Q: The target is a bacterial sensory transduction regulator from Corynebacterium: MTRPTNGEDGDVDTPRDVTVNDIAAVLDAENLEYRIEEADAGPGEPTRTVLRTGFVNAAMVFAFDDGRLVFESVWRGEFTPMDASSLLFAVNEYNQTRFAPTLRFFQSEENTLVITGIRSLEVSQGLSDNQLGSFVVTSIDATLQAFDFLAESFPTAVTWEE
The starting design is a 78-residue minibinder: RRFRSFEELFLFGMDALAQLKKRYDLSSTIYANPPSQESPRPTLEVTITYKGREYFHDVSDMDEDEALEAFERVIRSN

Predicted starting complex, target first:
């Protein structure tokens, strides 16, 4: 059974183009602090507007890239190369049993291992207010849970005081 | 020889690059994307900087000999 879905008073369910300011409105409603910045992409490249937020244990960024809303996070914990096998085991377990974020990692030029989280959503057809709010809140909440798991699993990687 | 797991590939990459850094003045960054529900194929990407140039290598599907050759080619090309 199908009926017209004209979005008379249901603008919160109607997809629309969304921006970094719409993400900011979600964070305002959650009483979370953030900063909107213009990020340089190099000589001759246009700047990109990003929204940064964070916690004592994590840096987080929302950005739009080529029709995608991308959420990236960095856990502030640090690992040495000696941790590689246990880190890989923990990341694999998380990624196989959890829907989001996807955990990744890199080895820096200083040889430290750093864990990141990523989640993205196709937005070329827009998002409703409800879809945007859900994406923002669940991305942050799931990431904080993932990073709490890492802190419990690797207490020696924790470099901050709460 | 073929790597039996993503872990084996990653640990090999770390060690191979560490050994090259003992002999040559180079730096590197390794980006590791383990398998996930959204991206079931894992990837390993290495950027080597040597003599002022950057060399990008996607070694995700390489065996041991192929990965070593890719890294050593950076040296031989300079």
């Amino acid at each position: 059974m199908t009926r017209p879905t004209n979005g008379e008073d249901g603008d919160v369910d109607t997809p629309r183009d969304v921006t970094v300011n719409d993400i900011a409105a979600v964070l305002d409603a959650e009483n979370l602090e953030y900063r909107i910045e213009e990020a340089d992409a190099g000589p001759g490249e246009p700047t990109r507007t990003v929204l940064r937020t964070g916690f004592v244990n994590a840096a987080m960024v929302f950005a739009f890239d080529d029709g995608r809303l991308v959420f990236e996070s960095v856990w502030r914990g640090e690992f040495t190369p000696m941790d590689a096998s246990s880190l890989l085991f923990a990341v694999n377990e998380y990624n196989q049993t959890r829907f989001a974020p996807t955990l990744r990692f890199f080895q820096s030029e200083e040889n430290t291992l750093v864990i990141t989280g990523i989640r993205s959503l196709e937005v070329s057809q827009g998002l409703s207010d409800n879809q945007l709010g859900s994406f923002v809140v669940t991305s942050i909440d799931a990431t904080l849970q993932a990073f709490d798991f890492l802190a419990e699993s690797f207490p020696t990687a924790v470099t901050w005081e709460e | 020889r073929r790597f039996r797991s993503f872990e084996e590939l990653f640990l090999f990459g770390m060690d191979a690059l560490a050994q090259l850094k003992k002999r040559y003045d180079l730096s590197s960054t390794i980006y590791a994307n383990p398998p996930s529900q959204e991206s079931p194929r894992p990837t390993l990407e290495v950027t080597i900087t040597y003599k002022g140039r950057e060399y990008f290598h996607d070694v995700s599907d390489m065996d041991e000999d192929e990965a070593l050759e890719a890294f050593e080619r950076v040296i031989r090309s300079n």
Where do they meet?

A: The binder's first strand pairs with a target strand, with backbone hydrogen bonds from I30 to target Q107 and from A32 to target F105, while Y31 rests on target F106. From the binder's first helix, F6, E7 and F10 gather around target L88, and M14 lies near target P81. A binder loop carrying P34, S36 and Q37 reaches target V91, N95 and R98. All structures and binding outcomes here are computed, not measured.

Q: Is the design a worse binder after M14G and I30V?

A: Yes, it is predicted to bind far worse. Originally M14 packs against target P81, A84 and Q107, and I30 also lies against Q107. The variant cannot be placed reliably on the target. Glycine removes a side chain and tends to loosen helices, while valine trims the strand's packing surface, so either swap could contribute.

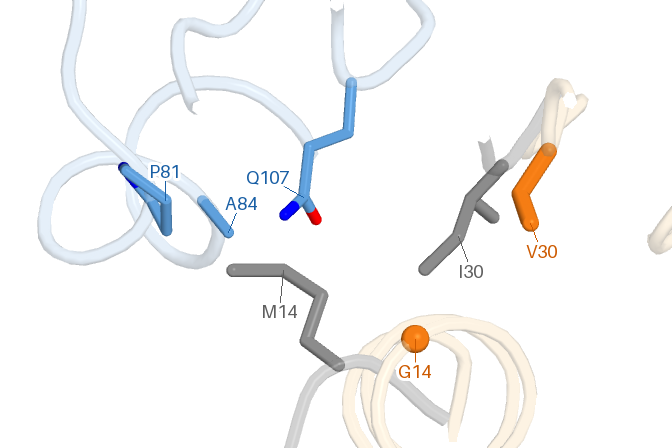
M14G and I30V, with old side chains in gray, new ones in orange, and target P81, A84 and Q107 in blue. Dashes in these pictures mark polar contacts in a single prediction; the description keeps to bonds found in a majority of the models.

Q: What is the net effect of D15A on the starting design?

A: A predicted loss in binding, so the starting design stays. Neither aspartate nor alanine at this first-helix position keeps a contact with the target, which leaves the loss unexplained.

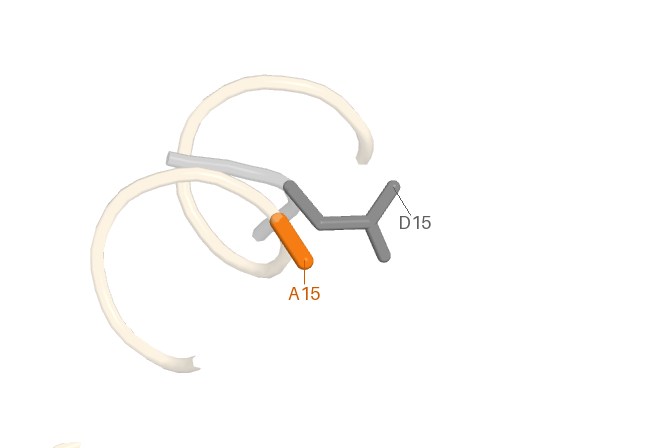
D15A, with no target residue near enough to draw.

Q: Do K22E and T29V together weaken binding?

A: No, they are predicted to strengthen it greatly. On the binder's first strand, T29 only grazes target Q107 and E109, whereas V29 packs against E109. Position 22, in the first helix, has no lasting contact either way. Valine suits strands and may fit against the glutamate's carbon chain, but the swaps' contributions cannot be separated. This variant becomes the best design so far.

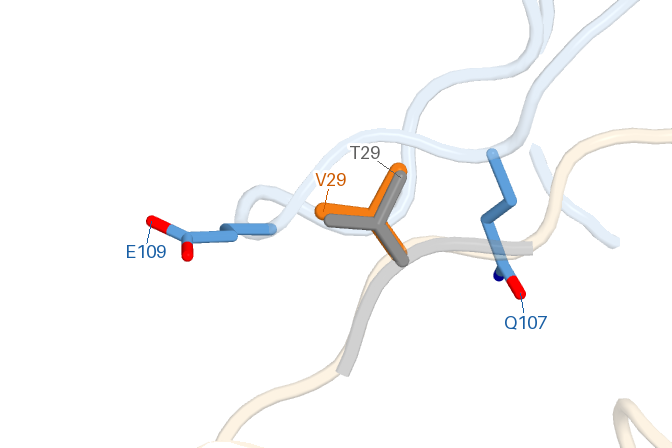
T29V beside target Q107 and E109.

Q: Might adding K21H and S28R make that design bind more poorly?

A: Yes, much poorer binding is expected. In the best design so far, K21 hydrogen-bonds to target N111, and S28 brushes target Q107, S108 and E109. With the swaps, no dependable binding arrangement emerges. Histidine may lack lysine's reach, or arginine may crowd the paired strands.

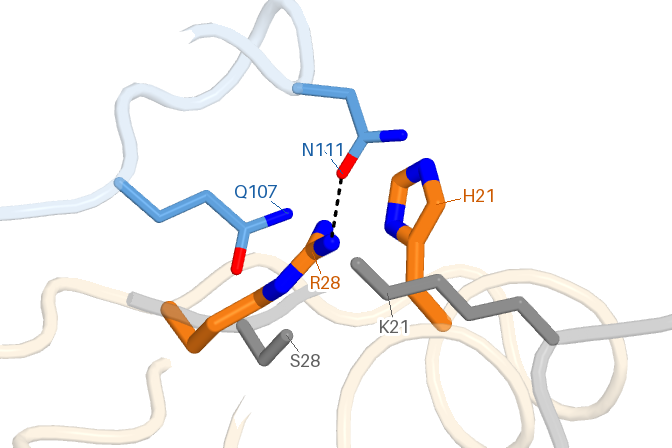
K21H and S28R with target Q107 and N111.

Q: Is the binder worse after Q37P and H57F than the best design so far?

A: Yes, its modelled binding is far worse, and its position on the target becomes uncertain. Binder Q37 hydrogen-bonds to the backbone of target N95, Q96 and R98 and packs against Q96 and F99. Proline cannot donate hydrogen bonds and restricts the loop's shape. That makes it the likelier cause, as H57 on the third strand has no steady target contact, though neither swap is isolated.

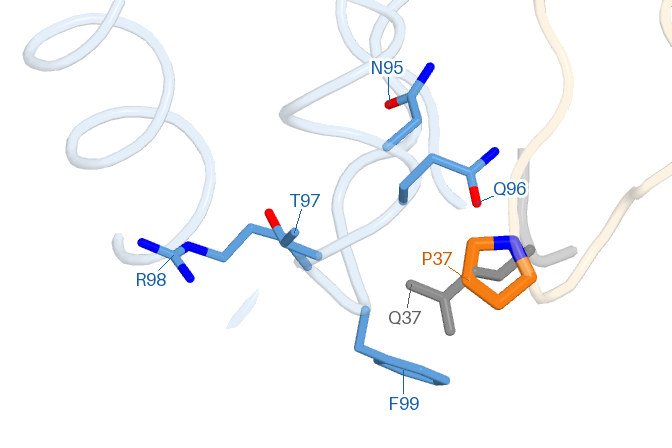
Q37P beside the target stretch from N95 to F99.

Q: What is the net effect of Q37N alone?

A: A net loss in predicted binding. Asparagine keeps the amide but is one carbon shorter, and it only skims target N95, Q96 and R98, apparently too short to keep glutamine's hydrogen bonds. Elsewhere, binder F10 gains contact with target L88 while binder P34 loses it.

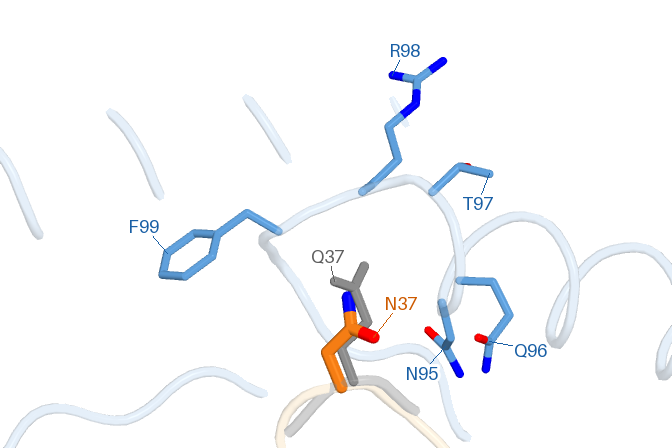
Q37N with target N95, Q96, T97, R98 and F99.

Q: Does L9R weaken binding?

A: Yes, sharply, according to the prediction. Binder L9 has no lasting target contact, yet the variant finds no convincing fit. The position lies in the first helix among F6, E7 and F10, so a charged side chain may disturb the packing that supports them, although the contacts do not show this.

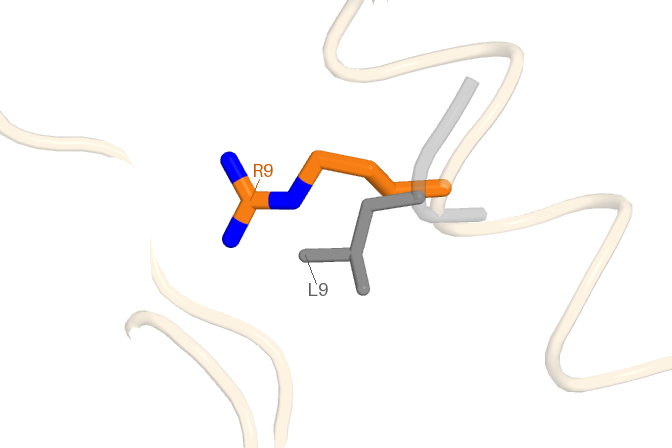
L9R, with no target residue close enough to show.

Q: Might a variant with E7D and S28P bind more poorly?

A: Yes, it should bind much more poorly. Binder E7 hydrogen-bonds to target S85 and leans on target L88, while S28 lightly touches the target strand. The variant has no trustworthy placement. Aspartate may fall short of S85, and proline may distort the binder's strand, so either could be responsible.

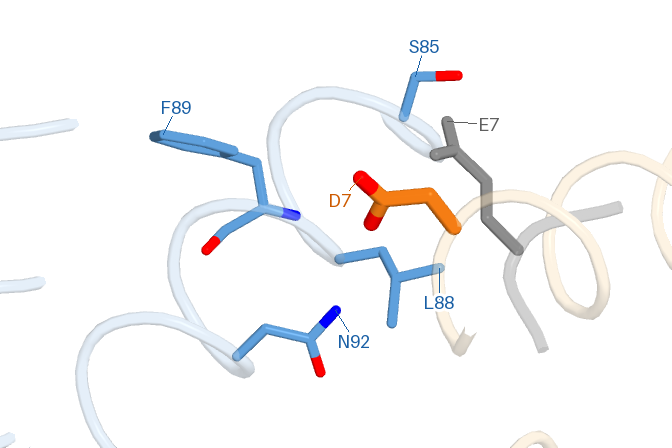
E7D, with the variant laid onto the earlier design's pose, near target S85, L88, F89 and N92.

Q: Is the binder worse after Q37A?

A: Yes, it is predicted to bind far worse. Alanine keeps none of glutamine's contacts with target N95, Q96, R98 and F99. Binder E7 also loses its bond to target S85, and binder P34 leaves target L88, although binder F10 and L11 now meet L88. Alongside Q37N, this suggests that both the amide and its reach matter.

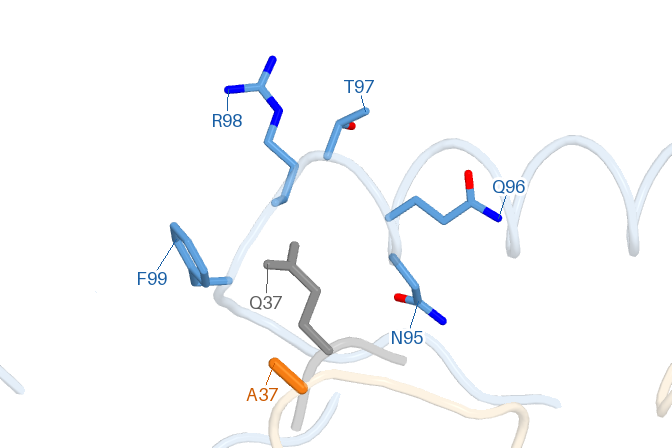
Q37A facing target N95 through F99.

Q: What is the net effect of R4E with T43R?

A: A net gain in predicted binding, and both swaps join K22E and T29V in the best design so far. Binder position 4 lies in a loop and 43 in the second strand, and neither holds a target contact before or after. The contacts do not explain the gain or reveal which swap supplies it.

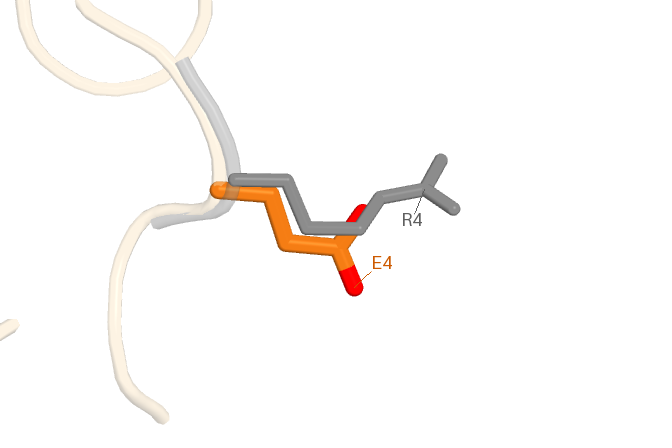
R4E, with no target residue within drawing distance.

Q: Does R73E weaken the binding of that design?

A: No, predicted binding looks about the same, and the swap is not kept. Both side chains, on the binder's second helix, lack a steady target contact, which may be why reversing the charge matters little.

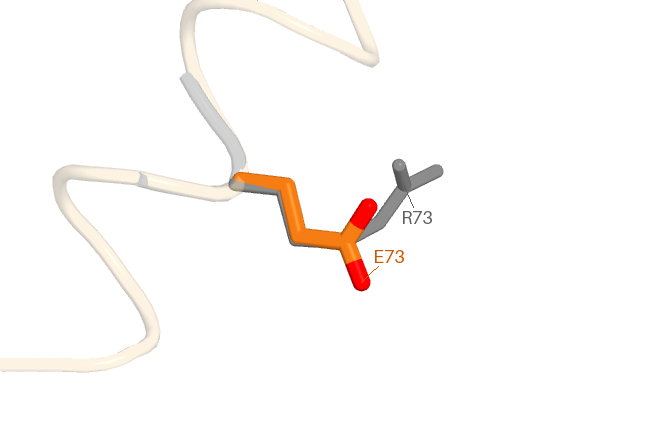
R73E, with no target residue near enough to appear.

Q: Might S28V with P35A be expected to bind more poorly?

A: Yes, far poorer binding is expected. Binder S28 only brushes target Q107 to E109, and binder P35 grazes target N92 and N95, yet the variant cannot be placed with confidence. Losing proline may loosen the binding loop, or position 28 may need a small polar residue. Every variant replacing S28 fares badly, but each carries another swap.

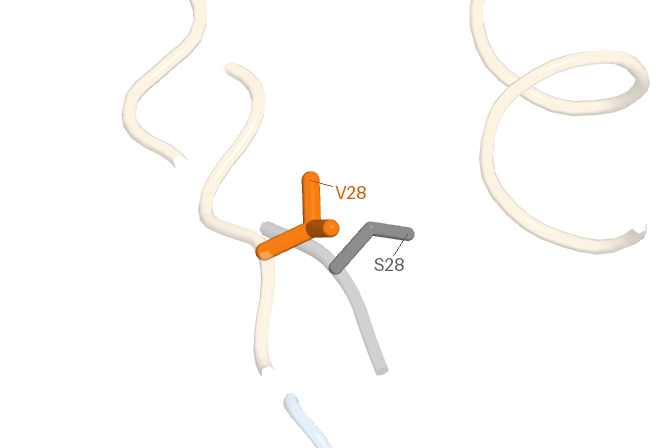
S28V, with no target residue close enough to draw.

Q: Is the binder worse after S39A?

A: Yes, its computed binding is far worse. Neither serine nor alanine at this loop position keeps a target contact, and binder N33 even gains a hydrogen bond to target R104. The contacts do not account for the loss; perhaps the serine hydroxyl helps shape the loop carrying Q37.

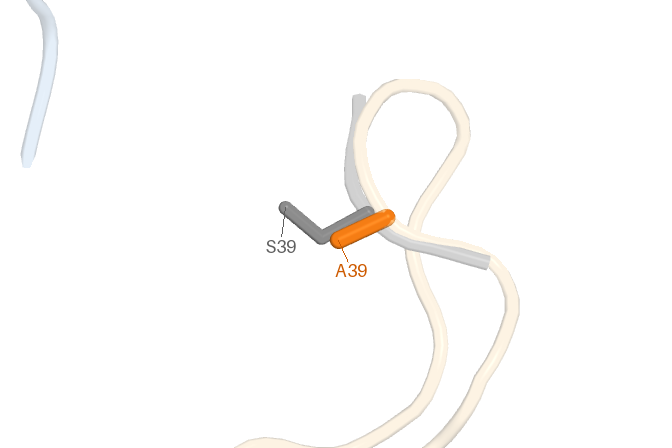
S39A, with no target residue in drawing range.

Q: What is the net effect of E45Y?

A: A predicted gain in binding, so Y45 enters the best design so far. This second-strand position has no steady target contact with either side chain, but binder P34 now packs against target V91. Tyrosine suits strands and may help seat the loop indirectly.

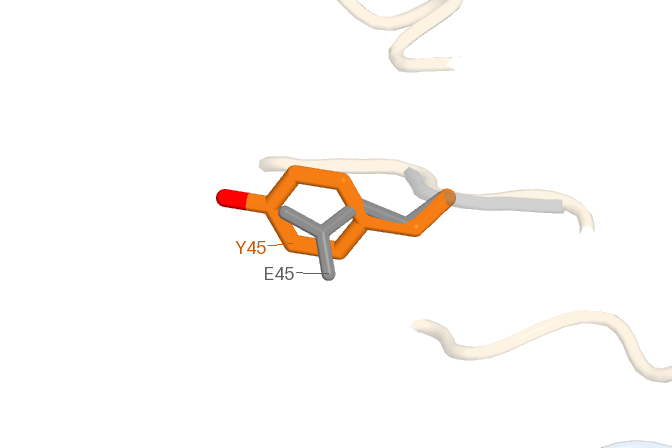
E45Y, with no target residue near enough to include.

Q: Does Y31L weaken binding?

A: Yes, the predicted loss is large. Binder Y31 lies against target F106, whereas leucine makes only glancing contact with target F105 and F106. A broad aromatic ring probably covers that phenylalanine better than a shorter, branched side chain can.

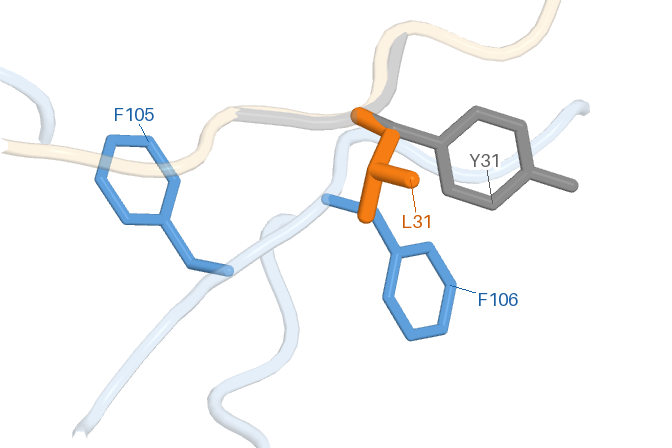
Y31L beside target F105 and F106.

Q: Might the variant with S36N and T49I bind more poorly?

A: Yes, poorer binding is expected. In the binder's loop, S36 packs against target N95, and N36 adds target T102. On the second strand, I49 packs against target E109, which T49 only grazes. Binder S27 gains a hydrogen bond to E109, while binder V29 loses its packing there. That rearrangement might cost more than it adds, but neither swap can be singled out.

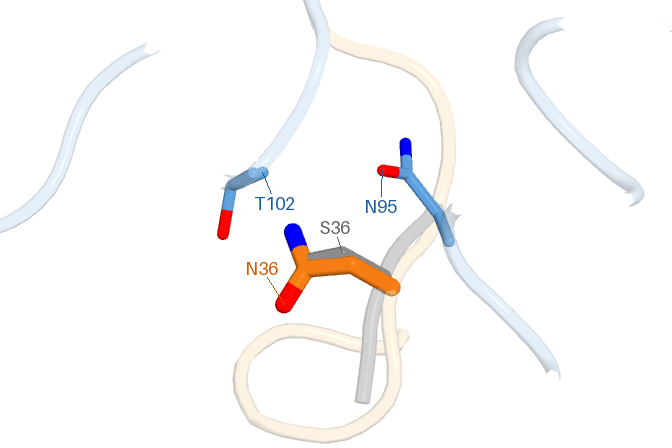
S36N with target N95 and T102.

Q: Which design is best overall?

A: The one carrying R4E, K22E, T29V, T43R and E45Y, which has a confidently modelled interface and is predicted to bind far better than the start: RRFESFEELFLFGMDALAQLKERYDLSSVIYANPPSQESPRPRLYVTITYKGREYFHDVSDMDEDEALEAFERVIRSN

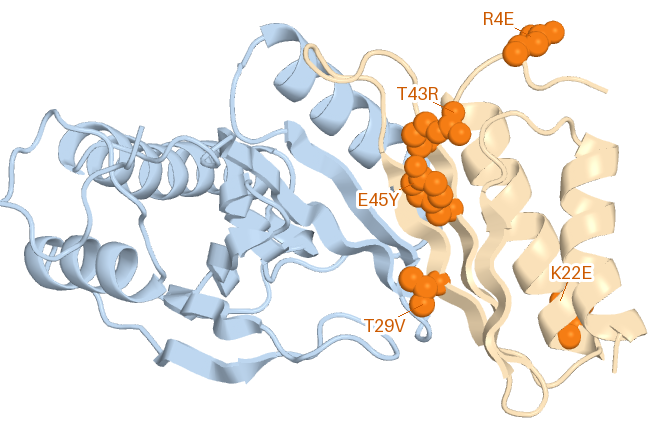
The final complex, with the target in pale blue, the binder in pale orange and side chains that differ from the start as orange spheres.

Q: What does this target want from a binder?

A: The predictions favor a strand that pairs through the backbone of I30 and A32 with target Q107 and F105, and offers an aromatic side chain at 31 to target F106. In the best design, S27 and V29 also meet target E109. In the following loop, they favor glutamine at 37, long enough to hydrogen-bond to the backbone of target N95, Q96 and R98, while binder P34 fills a nonpolar patch of target L88, V91 and F105.

The favored helix supplies bulky nonpolar side chains, with F6 on target L88, F10 on target A84 and F105, and M14 on target P81 and Q107. Its long polar residues, E7 and K21, reach target S85 and N111, though no variant isolates any of these helix contacts.

The predictions argue against shortening binder Q37, trading the ring of Y31 for leucine, or making L9R, D15A or S39A, which cost predicted binding despite having no steady target contact. They also suggest caution at binder S28, P35 and S36, where the evidence comes only from paired swaps.